Single changes to a minibinder against the acetolactate synthase small subunit

The binder covers a surface of the bacterial acetolactate synthase small subunit formed by an exposed strand, a neighboring helix and the loops around them. An 88-residue minibinder, it pairs its first strand with the target strand and lays its second helix against the target helix.

Target sequence: MATSVREFSVFLENKPGRMAQVCTAISREKINIAALAVAERKERSVLRLVTEDPTQTRQVLKQLNLPFDEHDVLLVEMRNQPGAVAQVCETLAQEHINIEYAYCSAGVKNGKAIGIFRVSNLPKALKALADNAARLKRKAHGARGWVNSPRRGPAAPAPMAD

Starting binder sequence: GLEELYAHEDGNQFVFELRVSETTLLRVRAVMFEEPRGGRLRTVILAVAEIFVNGRLTRKEPFSVEAPTSTEALEKLIRRVARWVKSQ

Every structure and every gain, loss or tie described here is computed, not measured. Each round makes one change to the working design, the best binder so far, and is compared with it.

The first round, T71A, leaves predicted binding about the same. In the binder's second helix, T71 rests against target C89, L92, A93 and I99 and hydrogen-bonds to the backbone of I97 and I99. Alanine gives up the hydrogen bonds and the C89 contact, while binder E9 gains a contact with target K42. The hydroxyl appears dispensable, but with nothing gained, T71 stays.

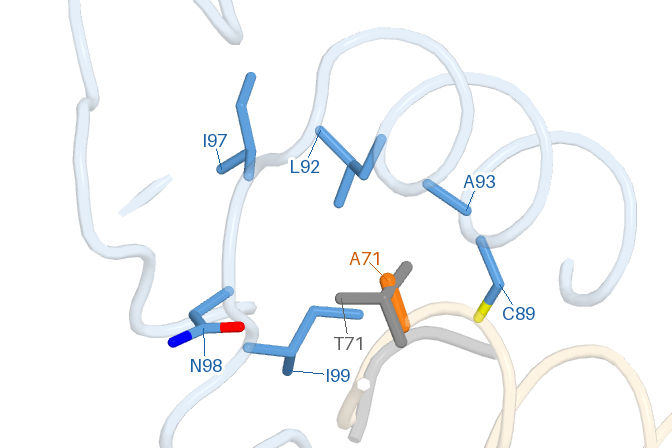
T71A is shown near target C89, L92, A93 and I97 to I99, with the old side chain gray, the new one orange and target residues blue. Only one of the repeated predictions is pictured each time, with dashes for its possible hydrogen bonds; a bond that most other predictions lack is treated as absent in the text.

With N12I, predicted binding is weaker. N12, in the binder's first strand, hydrogen-bonds to the backbone of target E100, which an isoleucine side chain cannot do. That loss may be responsible, although the variant cannot be placed reliably on the target. The change is dropped.

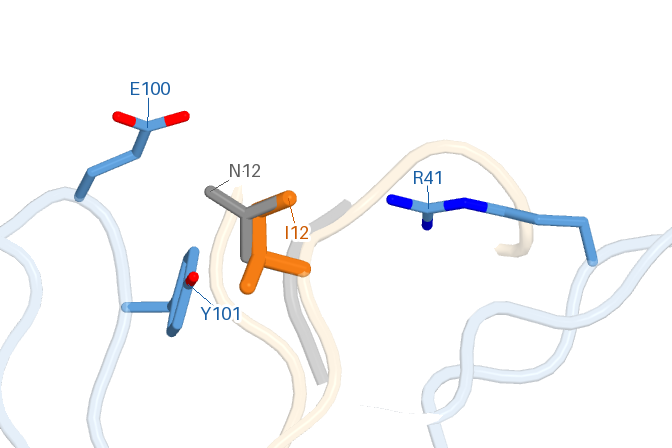
N12I is laid onto the earlier design's pose beside target R41, E100 and Y101.

I78Y makes little difference to predicted binding. Both side chains reach from the second helix to target P82, V85 and A86. Binder F16 and V81 gain contacts with target F117 and P82, respectively, while binder S70, L74 and R79 lose theirs with target N98, C89 and A86. These shifts may offset one another, and the working design is unchanged.

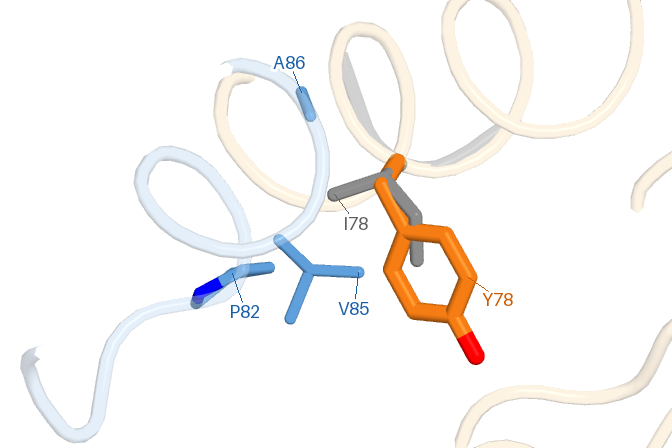
I78Y is shown against target P82, V85 and A86.

Predicted binding weakens with M32K. The methionine, in the binder's second strand, only grazes target I99 and E100, and the lysine variant has no dependable bound model. The contacts do not explain the loss, and M32 is retained.

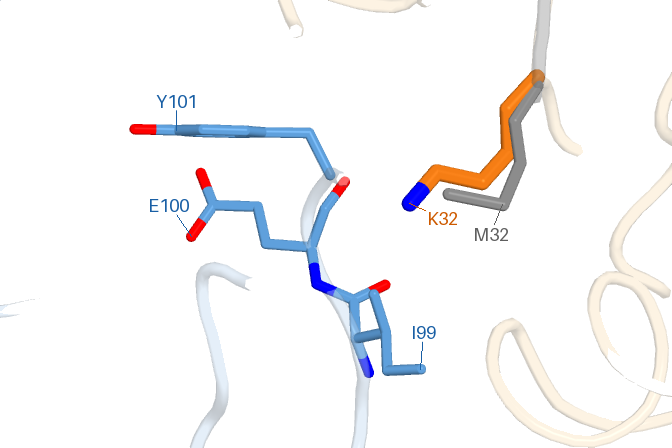
M32K is overlaid on the earlier design's pose near target I99, E100 and Y101.

I78F makes predicted binding much stronger and enters the working design. Phenylalanine covers target P82, V85 and A86, as isoleucine does. Binder V81 now reaches target P82, while binder F14 and L74 lose contact with target A102 and C89. The ring probably fits this nonpolar patch more fully. Since tyrosine brings no such gain, its hydroxyl, which is costly to bury, may cancel the benefit of the ring.

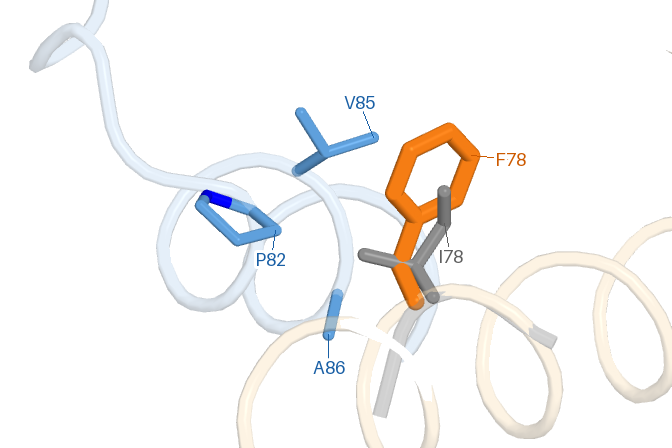
I78F is shown against target P82, V85 and A86.

F16L gives much weaker predicted binding and is set aside. From the first strand, F16 contacts target V85, A102, Y103, C104 and F117. The smaller leucine no longer reaches A102 or F117, and binder E17 loses touch with target S105. Hydrophobic character alone seems insufficient here without the size and shape of the ring.

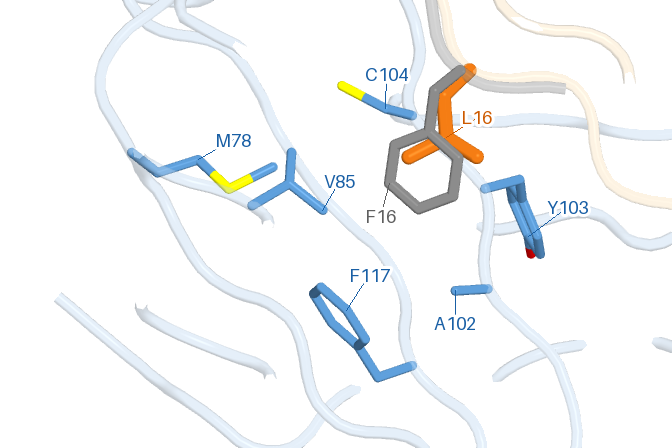
F16L is shown among target M78, V85, A102, Y103, C104 and F117.

After N12Y, predicted binding is much weaker, so the change is not kept. The variant's placement is too uncertain to assign new contacts. A bulky ring may be unable to reproduce asparagine's hydrogen bond to the backbone of target E100.

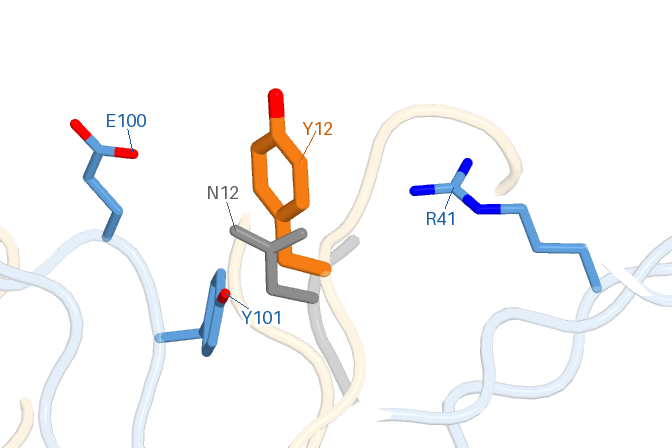
N12Y is shown beside target R41, E100 and Y101.

M32R weakens predicted binding greatly and is discarded. As with lysine, no reliable complex emerges, and methionine's faint contact with target I99 and E100 offers little explanation. One possibility is that a charged side chain here disturbs the binder's own packing.

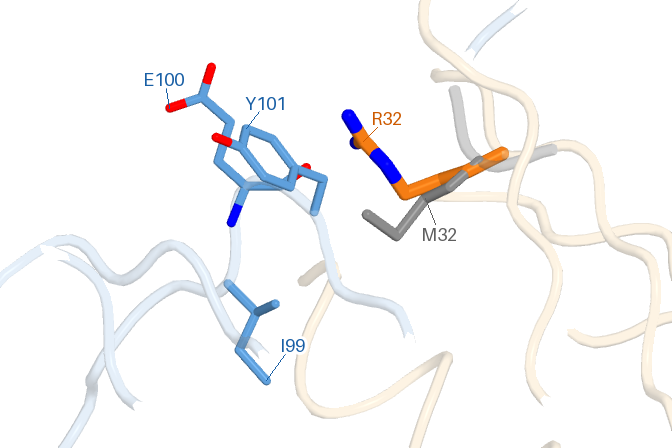
M32R is laid onto the earlier design's pose near target I99, E100 and Y101.

With R79Q, predicted binding holds about steady. R79, in the second helix, lies against target A86 and forms a salt bridge with target E90. Glutamine loses the bridge and only brushes A86, suggesting that these interactions contribute little. R79 remains.

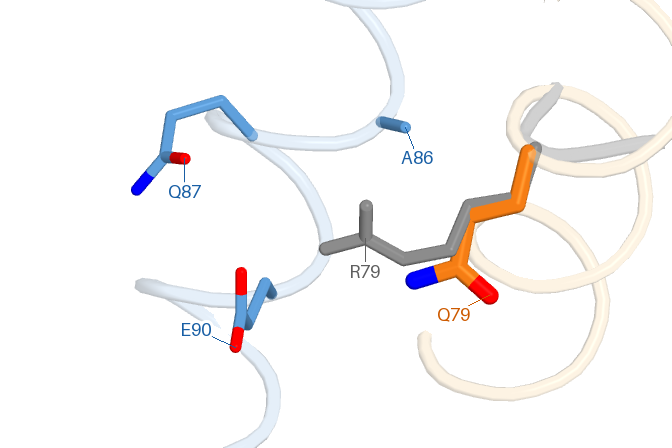
R79Q is shown with target A86, Q87 and E90.

E75R yields much stronger predicted binding and is carried forward. Both side chains extend from the second helix onto target C89 and E90, but glutamate puts a negative charge next to that of E90. Arginine reverses the charge, and relief of the repulsion is a likely source of the gain. Binder V20 also acquires a backbone hydrogen bond to target Q81.

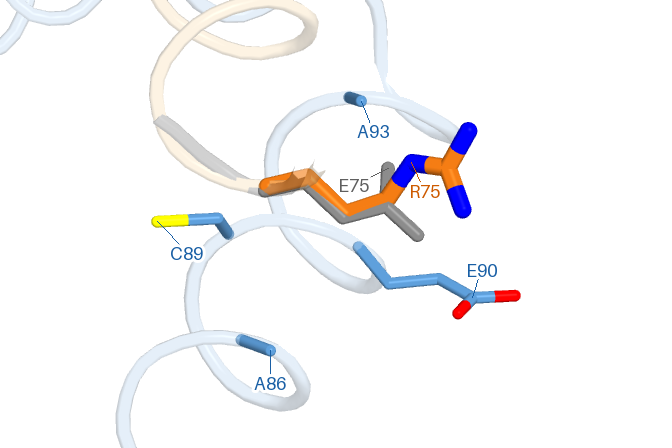
E75R is shown facing target A86, C89, E90 and A93.

Predicted binding is stronger with N12E, which joins the working design. Glutamate trades the hydrogen bond to the target E100 backbone for salt bridges with target R41 and R48 and packing against Y101. Together with the losses for isoleucine and tyrosine, this suggests a site that accepts a compact polar group and prefers a negative one.

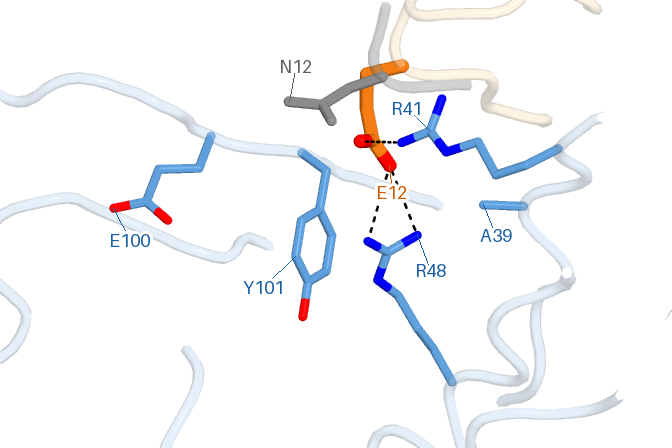
N12E is shown among target A39, R41, R48, E100 and Y101.

E9D has no clear effect on predicted binding. In the working design, this loop glutamate hydrogen-bonds through its backbone to target R41 and forms a salt bridge with target K42. The shorter aspartate makes no lasting contact, so these interactions seem peripheral. E9 is kept.

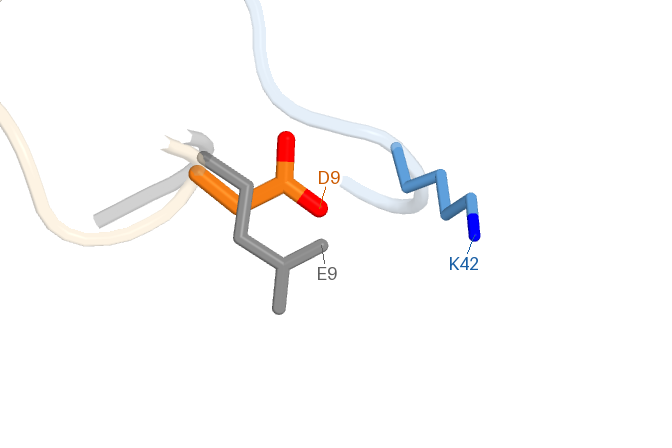
D9 and the E9 it replaces in E9D are shown near target K42.

L74F leaves predicted binding essentially level. Leucine, in the second helix, touches target I99, and phenylalanine also reaches target C89 and A102. The site evidently has room for a ring, but the extra contacts bring no advantage, and L74 stays.

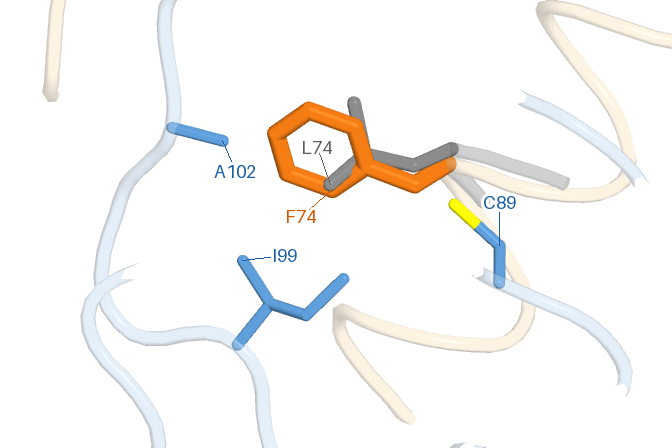
L74F is shown with target C89, I99 and A102.

For V15I, predicted binding is about unchanged. Either residue pairs the binder's first strand with target C104 through backbone hydrogen bonding, which plausibly explains why a similar branched side chain serves equally well. The working design keeps valine.

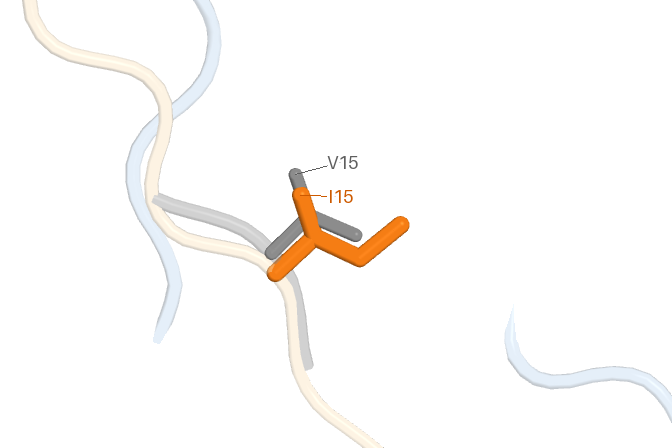
V15I is shown with no target residue close enough to draw.

V20L neither strengthens nor weakens predicted binding appreciably. Leucine preserves this first-strand position's packing against target Q81 but loses the backbone hydrogen bond to it. That bond appears to matter little, and the change is not adopted.

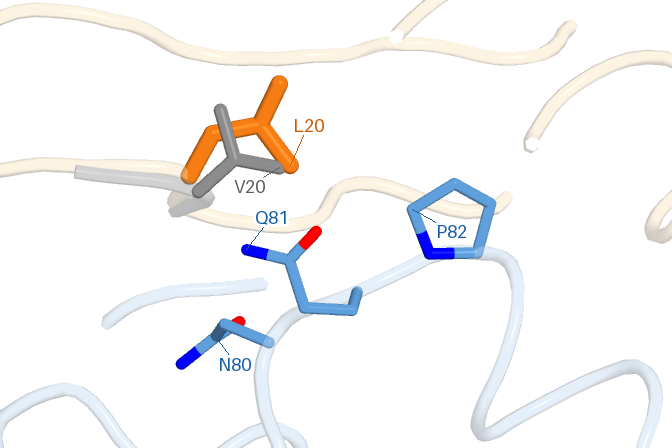
V20L is shown beside target N80, Q81 and P82.

Predicted binding stays much the same with A82R. Binder A82, in the second helix, touches target P82, and arginine extends to target G83. Binder E17 gains a backbone hydrogen bond with target A106, and binder L18 meets target V85. The contacts do not reveal why no benefit follows, and alanine remains.

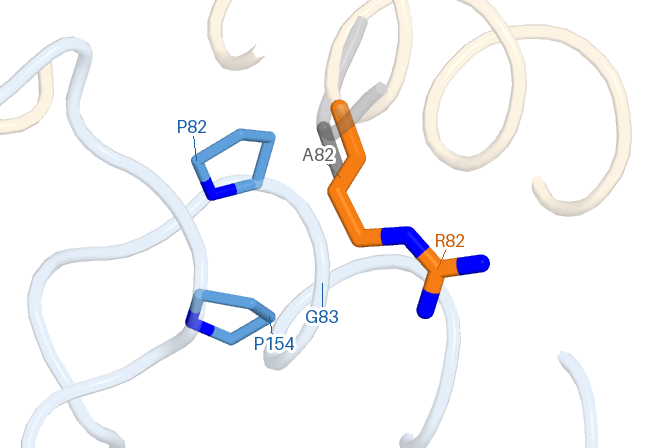
A82R is shown near target P82, G83 and P154.

E72F produces no real shift in predicted binding. Glutamate, in the second helix, scarcely reaches target A93, whereas phenylalanine rests on it, and binder R79 regains a salt bridge with target E90. The small added surface may be too exposed to help, and E72 is retained.

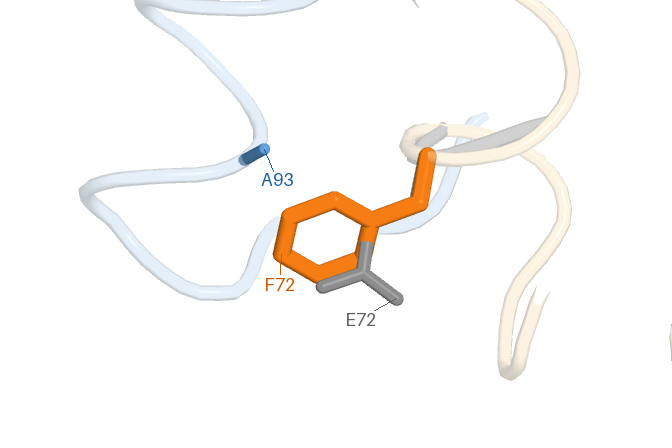
E72F is shown next to target A93.

The best design overall carries N12E, E75R and I78F. Its predicted binding is much stronger than that of the starting design, and its interface is modelled with confidence.

Final binder sequence: GLEELYAHEDGEQFVFELRVSETTLLRVRAVMFEEPRGGRLRTVILAVAEIFVNGRLTRKEPFSVEAPTSTEALRKLFRRVARWVKSQ

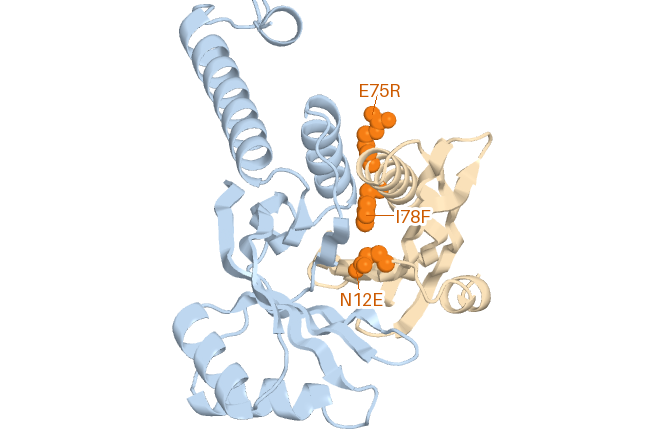
The whole final complex is shown with the target pale blue, the binder pale orange and the side chains from N12E, E75R and I78F as orange spheres.

The predictions favor a binder that pairs its first strand with target C104, through the backbone of positions 15 and 17, and covers the adjacent nonpolar surface with phenylalanines. Binder F16 spans target V85, A102 to C104 and F117, while binder F78 lies over target P82, V85 and A86. Around this core they favor complementary charges: glutamate at binder position 12 for target R41 and R48, and arginine at 75, which forms a salt bridge with target E90 in the final model. Binder positions 9, 15, 20, 71, 72, 74, 79 and 82 tolerate the substitutions tried, with no predicted gain even where contacts are added.

The predictions argue against shrinking binder F16 to leucine, placing isoleucine or tyrosine at 12, or replacing M32 with a positively charged residue. They also disfavor glutamate at binder position 75, and at 78 they rank both isoleucine and tyrosine below the plain aromatic ring.